The starting design is a nanobody directed at TonB, an energy transducer from Shewanella. It sits with its CDR3 loop stretched between two segments of the target, while CDR1 and CDR2 cover an adjoining patch. Both the structures and the effects on binding are evaluated by computer, not measured.

Target sequence: MLKQPAMKISASELSRYWLPVSDSYQFEIDESLPAKGYVEARYLIDSEGRVHKVTFTSMTDPQWGEVVREMLAQYQYTPSAYNTKLIPVWVSNEFTLTK

Starting design: QVQLQESGGGSVQAGGSLTLSCAASGYTFSTYAMGWFRQAPGKENEGVAAISSSDGSTTYADSVKGRFTISRDNAKDTVYLRMNSLKPEDTAIYYCASGFIGGGFPRILQYWGQGTQVTVSS

Folding the sequences together gives this model.
Amino acid sequence: MLKQPAMKISASELSRYWLPVSDSYQFEIDESLPAKGYVEARYLIDSEGRVHKVTFTSMTDPQWGEVVREMLAQYQYTPSAYNTKLIPVWVSNEFTLTK
Amino acid sequence: QVQLQESGGGSVQAGGSLTLSCAASGYTFSTYAMGWFRQAPGKENEGVAAISSSDGSTTYADSVKGRFTISRDNAKDTVYLRMNSLKPEDTAIYYCASGFIGGGFPRILQYWGQGTQVTVSS
Repeated sequence: MLKQPAMKISASELSRYWLPVSDSYQFEIDESLPAKGYVEARYLIDSEGRVHKVTFTSMTDPQWGEVVREMLAQYQYTPSAYNTKLIPVWVSNEFTLTK
Repeated sequence: QVQLQESGGGSVQAGGSLTLSCAASGYTFSTYAMGWFRQAPGKENEGVAAISSSDGSTTYADSVKGRFTISRDNAKDTVYLRMNSLKPEDTAIYYCASGFIGGGFPRILQYWGQGTQVTVSS
């Protein structure tokens, strides 16, 4: 739930507001996936640190897009020490993927 | 600005040792997994080692197990790769990367360094 308008930020600004809770995720790697992938995604982190509204702005293969969607569905963030107001953010982030 | 900067590369004889460092800035280093990757001439980039931020657990490629050690110092925002018993096959450009572990290995990487050359001569 947003208690205030979400701020648009770059990936380099993300840790100023929200920090990942985990650095490990479960997902399946299909053998038909290309050996490497690249995905740019835009998504909302709400005031509870939950990820919503994932949109892809670039991807090398739709299958890699689905891997990123599954990973982001598992994402949970915690507010940084500087984000006392729990400011929700829209972030654009890029991912390099390998099998 | 996010920056990962590798250092410590160079030339060494087979059986020798090197320690690579990767200094991070511009983000909260301590919340991301760190990994080392390498690319030899004519070969695809391969994962070498990874270290988790949450519990410090490590994972290594089979080709380097027992010879390489990854470690991190969150107070200095730095990850290290200590490489012992180096072989000519270890010759590559080595990259550090920051991101997330999937299936026990660093597969989802958001930030990359520029690379440092390691050359092992027989």

Numbering runs sequentially along each chain rather than by an antibody scheme. CDR3 pairs backbone to backbone with target D23 and Y25 on one side and target T96 and T98 on the other, and its F100 and I108 lie against largely nonpolar surface. CDR1 rests on target L19 and P20, and CDR2 hydrogen-bonds to target D23. Each trial edits the parent sequence, the best design up to that point.

## Trial 1

The edits are T to H at position 28, T to S at 31 and G to S at 103. Both CDR1 threonines touch target L19, T28 also bonds to target S15, and T31 meets target P20. In CDR3, G103 grazes target Y25.

The result is a large predicted gain, and this variant becomes the parent sequence. H28 keeps the old contacts, while S31 retains only target P20. S103 pairs with the backbone of target Y25 and hydrogen-bonds to target Q26 and the F27 backbone. This added anchoring plausibly explains the gain, although no edit is tested alone.

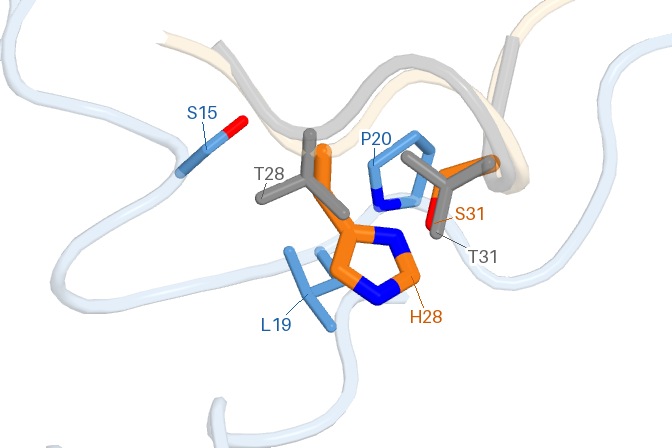
T to S at 31 and T to H at 28 near target S15, L19 and P20, with old side chains gray, new ones orange and target residues blue. Only one of the repeated predictions is pictured each time, with dashes for its possible hydrogen bonds; the discussion ignores those that don't recur across predictions.

## Trial 2

Y becomes R at position 27, F becomes L at 100 and I becomes E at 108. Y27 brushes target S15, F100 lies against target P20, D23 and Y75, and I108 contacts target Y25, M71, F95 and L97.

Predicted binding is far weaker, and no reliable placement of the binder emerges. Putting a carboxylate among the nonpolar neighbours of position 108 is a likely cost, as is losing the ring at 100.

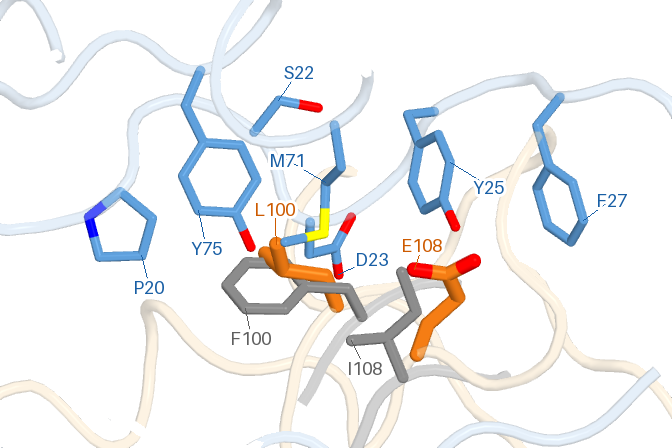
F to L at 100 and I to E at 108, overlaid on the parent's pose, near target P20, F27, M71 and Y75.

## Trial 3

This trial changes G to M at position 26, S to L at 31 and G to S at 99. G26 only skims target S12, G99 skims target D23, and S31 touches target P20.

A large predicted loss follows, with the binding geometry uncertain. Every edit adds bulk, and two remove glycines, so crowding or altered loop shape may be responsible.

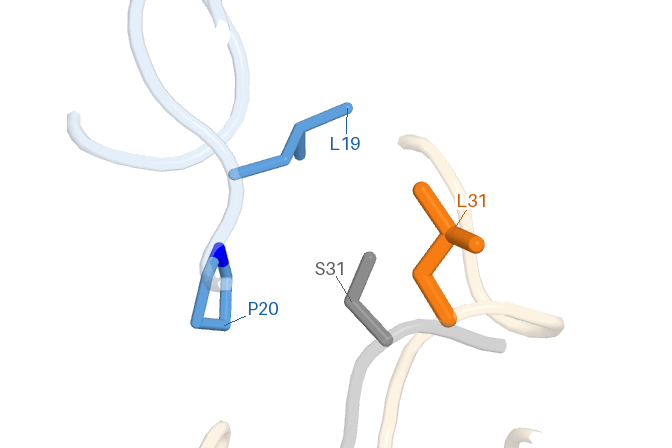
S to L at 31 beside target L19 and P20.

## Trial 4

The edits are S to W at position 31, F to R at 100 and Y to V at 111. S31 and F100 share target P20, F100 also meets target D23 and Y75, and Y111 hydrogen-bonds to the backbone of target A11.

The variant is predicted to bind far more weakly and has no dependable pose. Valine cannot supply the tyrosine's hydrogen bond, and arginine probably fits poorly where a nonpolar ring lay.

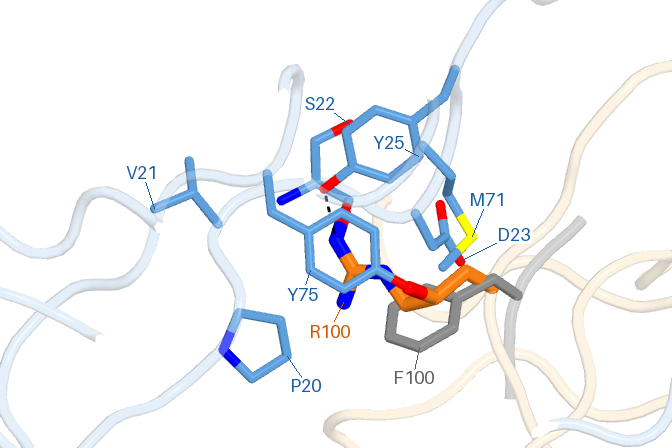
F to R at 100 among target P20, D23, Y25, M71 and Y75.

## Trial 5

S returns to T at position 31, alongside Y to S at 32 and G to T at 102. S31 and Y32 both rest on target P20, and G102 lightly touches target Y25 and F27.

The predicted loss is large, and the arrangement of the complex is unresolved. The starting design accommodates T31, so suspicion falls more on the lost ring at 32 or the branched side chain at 102.

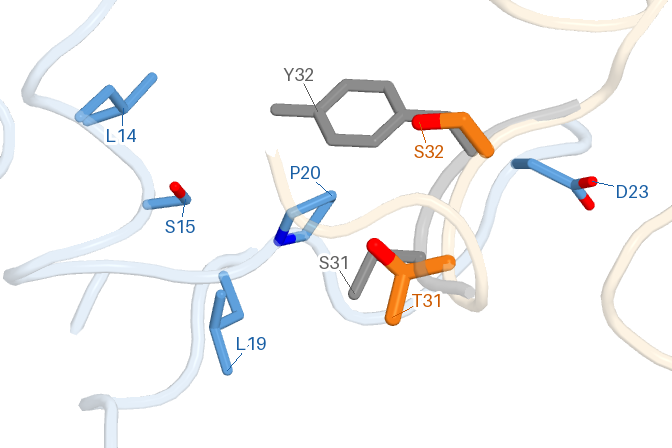
S to T at 31 and Y to S at 32 near target S15, L19, P20 and D23.

## Trial 6

Here the changes are S to T at position 53, F to L at 100 and I to T at 108. S53 hydrogen-bonds to target D23 through backbone and side chain. F100 contacts target P20, D23 and Y75, and I108 the patch around target M71 and L97.

Predicted binding falls sharply, leaving no trustworthy pose. Both CDR3 side chains shrink, which probably leaves the nonpolar surface less well covered.

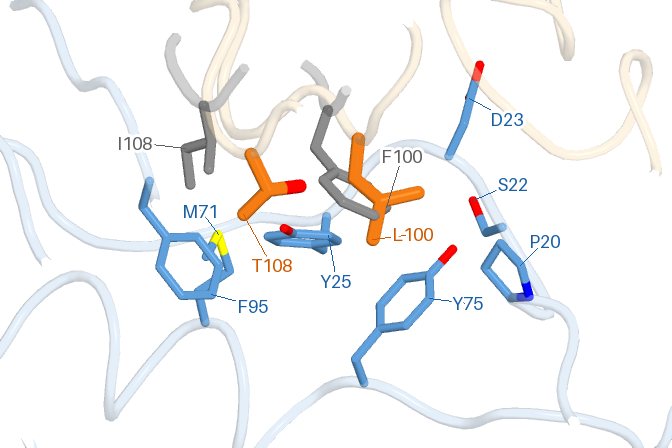
F to L at 100 and I to T at 108 near target P20, Y25, M71, Y75 and F95.

## Trial 7

The edits are S to E at position 31, S to P at 52 and S to I at 103. These serines respectively touch target P20, hydrogen-bond to target D23, and bond along target Y25 to F27.

The outcome is a large predicted loss, with the binder's position in doubt. Proline and isoleucine lack serine's hydroxyl, and proline may also distort CDR2, but the contributions cannot be separated.

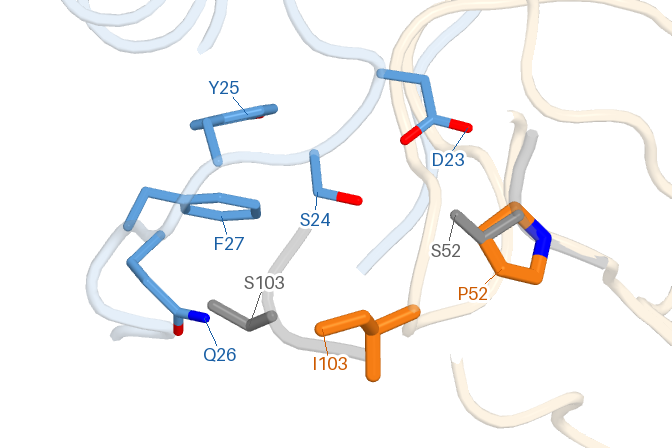
S to I at 103 and S to P at 52, overlaid on the parent's pose, beside target D23 to F27.

## Trial 8

A changes to S at position 33 and Y to N at 111. A33 sits against target D23 and bonds to it through its backbone, while Y111 bonds to the backbone of target A11.

Predicted binding is much weaker, and no convincing complex forms. Asparagine may be too short to reach target A11, or the added hydroxyl may crowd target D23.

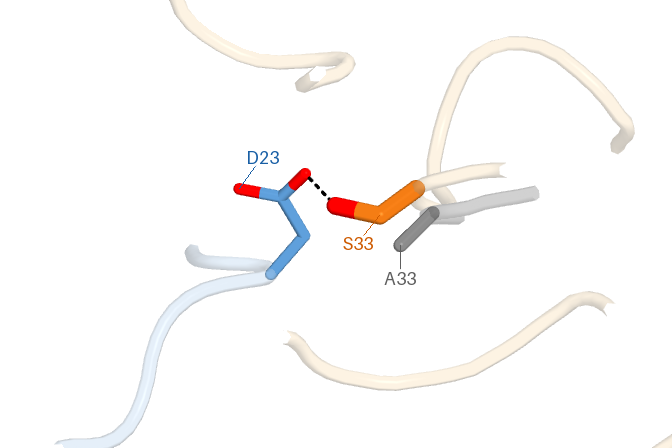
A to S at 33 next to target D23.

## Trial 9

This trial pairs F to N at position 100 with R to L at 107. F100 contacts target P20, D23 and Y75. R107 lies along target F27 and I29 and pairs with the T98 backbone.

The pair brings a large predicted loss. N100 hydrogen-bonds to target Y75 and touches target D23, Y25 and M71, but loses P20. L107 keeps only the backbone pairing. The new polar bond apparently does not repay the surface given up by two large side chains.

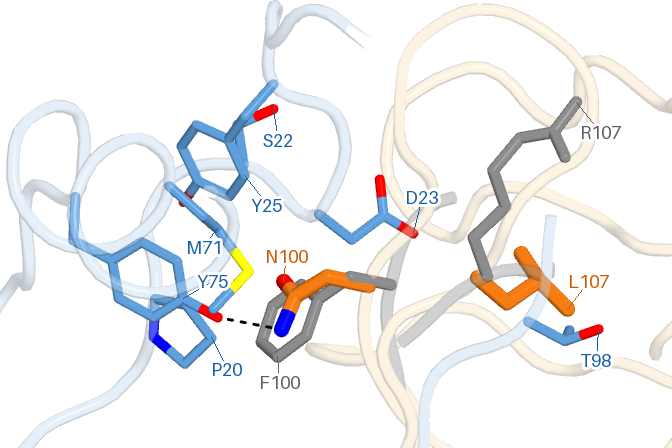
F to N at 100 and R to L at 107 near target P20, D23, Y75 and T98.

## Trial 10

The edits are R to I at position 107, L to W at 109 and Q to S at 110. R107 covers target F27 and I29, R107 and L109 pair with the backbones of target T98 and T96, and Q110 rests on target F95.

Binding is predicted to be far weaker. Both backbone pairings survive, but I107 leaves target F27 and I29, W109 adds no contact, and S110 hardly reaches target F95. Backbone pairing alone seems insufficient without side-chain packing.

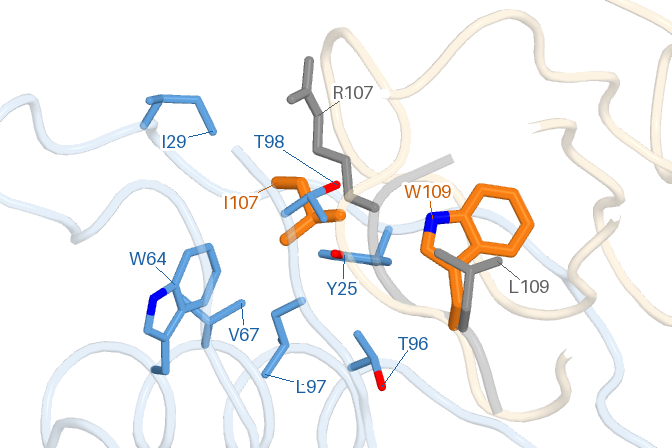
R to I at 107 and L to W at 109 near target I29, T96, L97 and T98.

## Trial 11

S becomes D at position 54, I becomes L at 101 and Y becomes Q at 111. S54 grazes target D23, I101 pairs with the backbones of target D23 and Y25 and touches S24, and Y111 bonds to target A11.

This gives a predicted loss. L101 preserves the old contacts. D54 bonds to target S22 and the D23 backbone but brings its negative charge close to that of D23, and Q111 makes no lasting contact. Repulsion and the missing bond to target A11 are the likely costs.

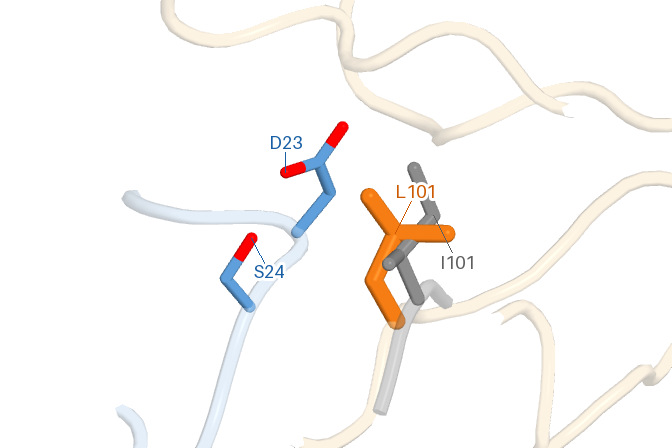
I to L at 101 beside target D23 and S24.

## Trial 12

The changes are G to P at position 26, I to L at 101 and L to I at 109. G26 brushes target S12, I101 pairs with target D23 and Y25 and touches S24, and L109 pairs with target T96.

Predicted binding is stronger, and all three edits enter the parent sequence. The backbone pairings persist, although L101 leaves target S24 and P26 has no stable contact. Binder Y27 now meets target L19 and Y82, and binder Q3 bonds to target S12, while binder H28 loses its contacts and A33 its backbone bond. Proline may reshape CDR1 favorably, but this is not isolated.

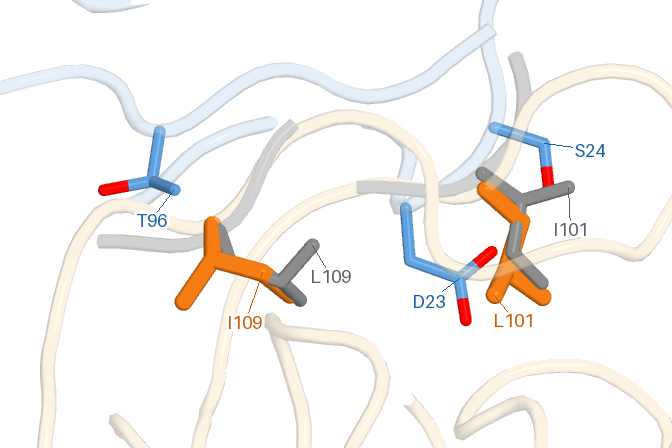
I to L at 101 and L to I at 109 with target D23, S24 and T96.

## Trial 13

The edits are S to D at position 31, F to S at 100 and I to L at 108. S31 touches target L19 and P20, F100 spans target P20, S22, D23, Y25 and Y75, and I108 contacts target F27, M71 and L97.

A large predicted loss results, without a credible pose. Serine probably leaves the ring's site underfilled, and aspartate puts charge beside nonpolar residues. The milder change at 108 cannot be judged separately.

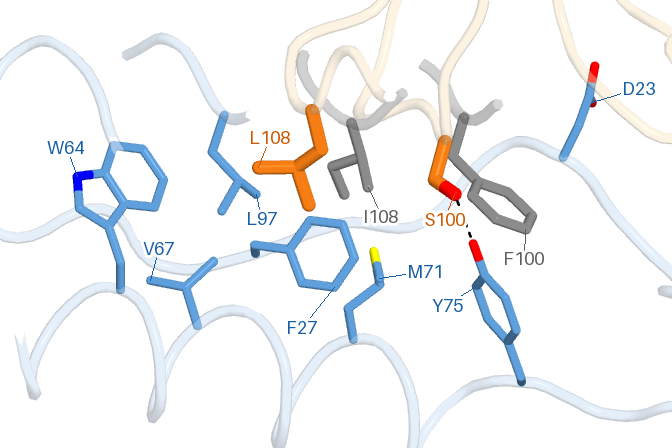
I to L at 108 and F to S at 100 near target F27, M71, Y75 and L97.

## Trial 14

Y changes to I at position 32, G to E at 102 and R to S at 107. Y32 rests on target P20, and G102 skims target Y25 and F27. R107 touches target F27 and bonds to the T98 and K99 backbones.

Predicted binding is far weaker, and the binder's placement is uncertain. Serine lacks arginine's reach, and, as in trial 5, losing Y32 and G102 together may disturb both packing and loop shape.

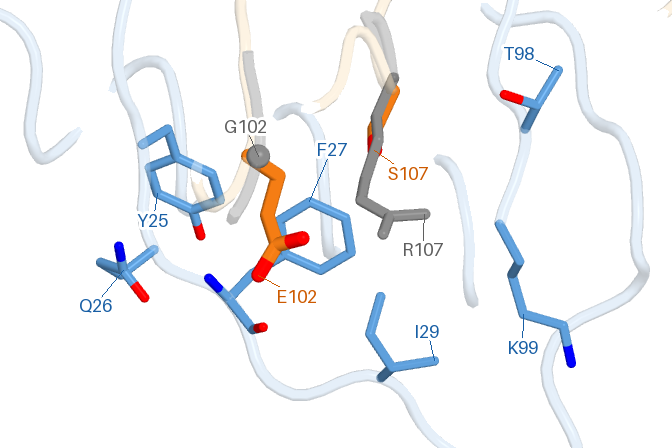
R to S at 107 and G to E at 102 near target Y25, F27, T98 and K99.

## Trial 15

This trial combines L to F at position 101 with R to Y at 107. L101 pairs with the backbones of target D23 and Y25, and R107 contacts target F27, T98 and K99.

The combination yields a predicted loss. Y107 lies against target F27, I29, T98 and K99 and keeps the T98 pairing, but lacks the hydrogen bond to K99. F101 loses its pairing with target Y25. These missing bonds may outweigh the broader packing.

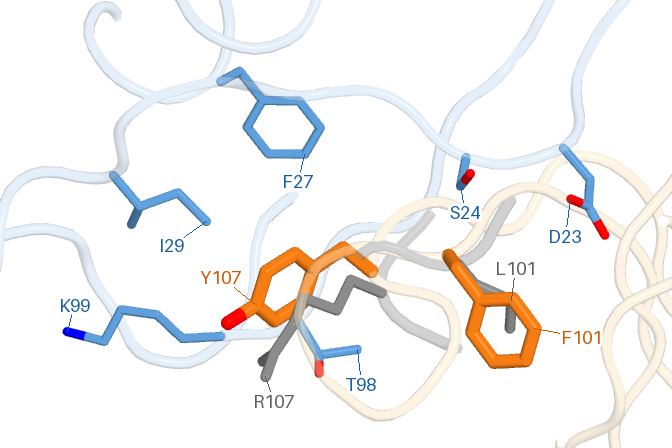
R to Y at 107 and L to F at 101 near target D23, F27, I29, T98 and K99.

## Trial 16

The edits are S to L at position 52 and F to W at 105. S52 hydrogen-bonds to target D23, and F105 makes no persistent contact with the target.

There is a predicted gain, and both edits join the parent sequence. L52 rests against target D23, binder S54 takes up hydrogen bonding to that aspartate, and binder S103 regains its pairing with target Y25. CDR2 may thus enclose the aspartate better. W105 still makes no lasting contact, so any contribution from it is unexplained.

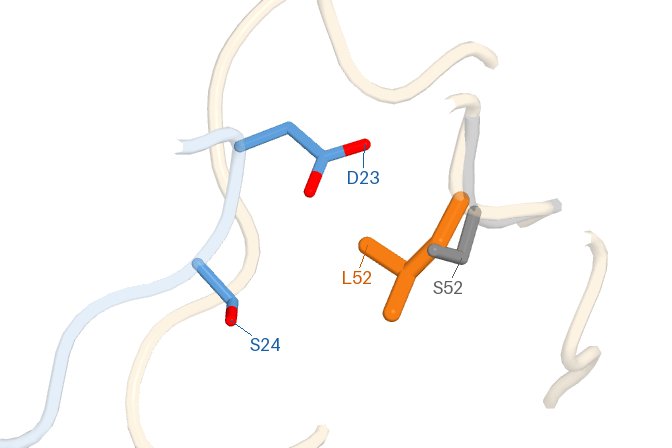
S to L at 52 beside target D23 and S24.

## Trial 17

Y becomes L at position 27, L becomes R at 52 and I becomes D at 109. Y27 contacts target L19 and A81, L52 lies against target D23, and I109 pairs with the target T96 backbone.

The predicted loss is large, and no reliable pose is found. Arginine could in principle pair with target D23, but may be too bulky here. Aspartate's poor fit to extended strands and the lost ring at 27 are other possible causes.

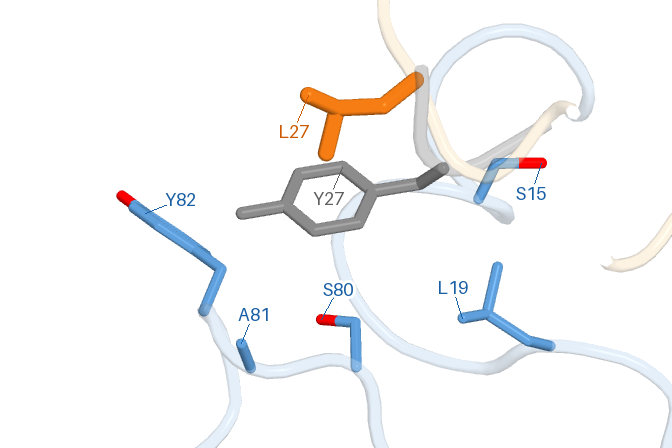
Y to L at 27, overlaid on the parent's pose, near target S15, L19, A81 and Y82.

## The final design

The best design is the variant from trial 16, which carries the edits of trials 1, 12 and 16. Its interface is modelled with confidence, and its predicted binding is far stronger than that of the starting design.

Final sequence: QVQLQESGGGSVQAGGSLTLSCAASPYHFSSYAMGWFRQAPGKENEGVAAILSSDGSTTYADSVKGRFTISRDNAKDTVYLRMNSLKPEDTAIYYCASGFLGSGWPRIIQYWGQGTQVTVSS

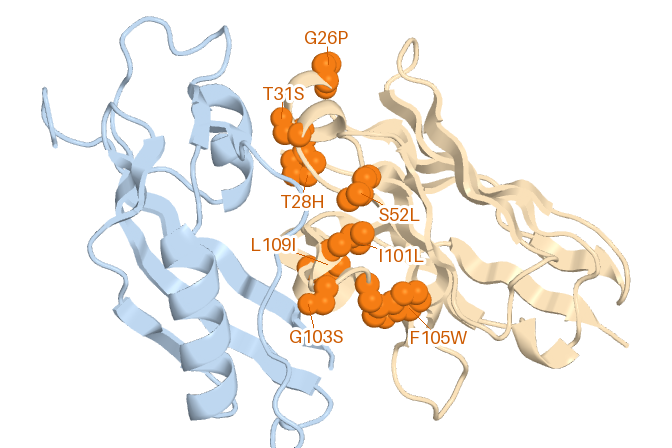
The whole final complex, with the target pale blue, the binder pale orange and side chains that differ from the start as orange spheres.

## What the target asks of a binder

Because edits are always tested in groups, preferences at single positions are inferences. The predictions favor a CDR3 that pairs along both target segments, with binder positions 101 and 103 against target D23 and Y25, and 107 and 109 against target T98 and T96. Aliphatic residues suit 101 and 109, and serine suits 103.

Around this pairing, the predictions favor an aromatic F100 between target P20 and Y75, a nonpolar I108 against target F27, M71 and L97, and a long R107 reaching target F27 and K99. Y111 supplies a hydrogen bond to target A11. Every variant that replaces one of these four residues has weaker predicted binding.

Target D23 is best served by neutral hydrogen-bond donors, binder S53 and S54, with L52 and A33 alongside. Target L19 and P20 are well covered by binder tyrosines at 27 and 32 and a small residue at 31. The changes to avoid are those that put negative charge near target D23 or the nonpolar patches, shrink the main packing side chains, or add bulk at binder S31, G99 and G102.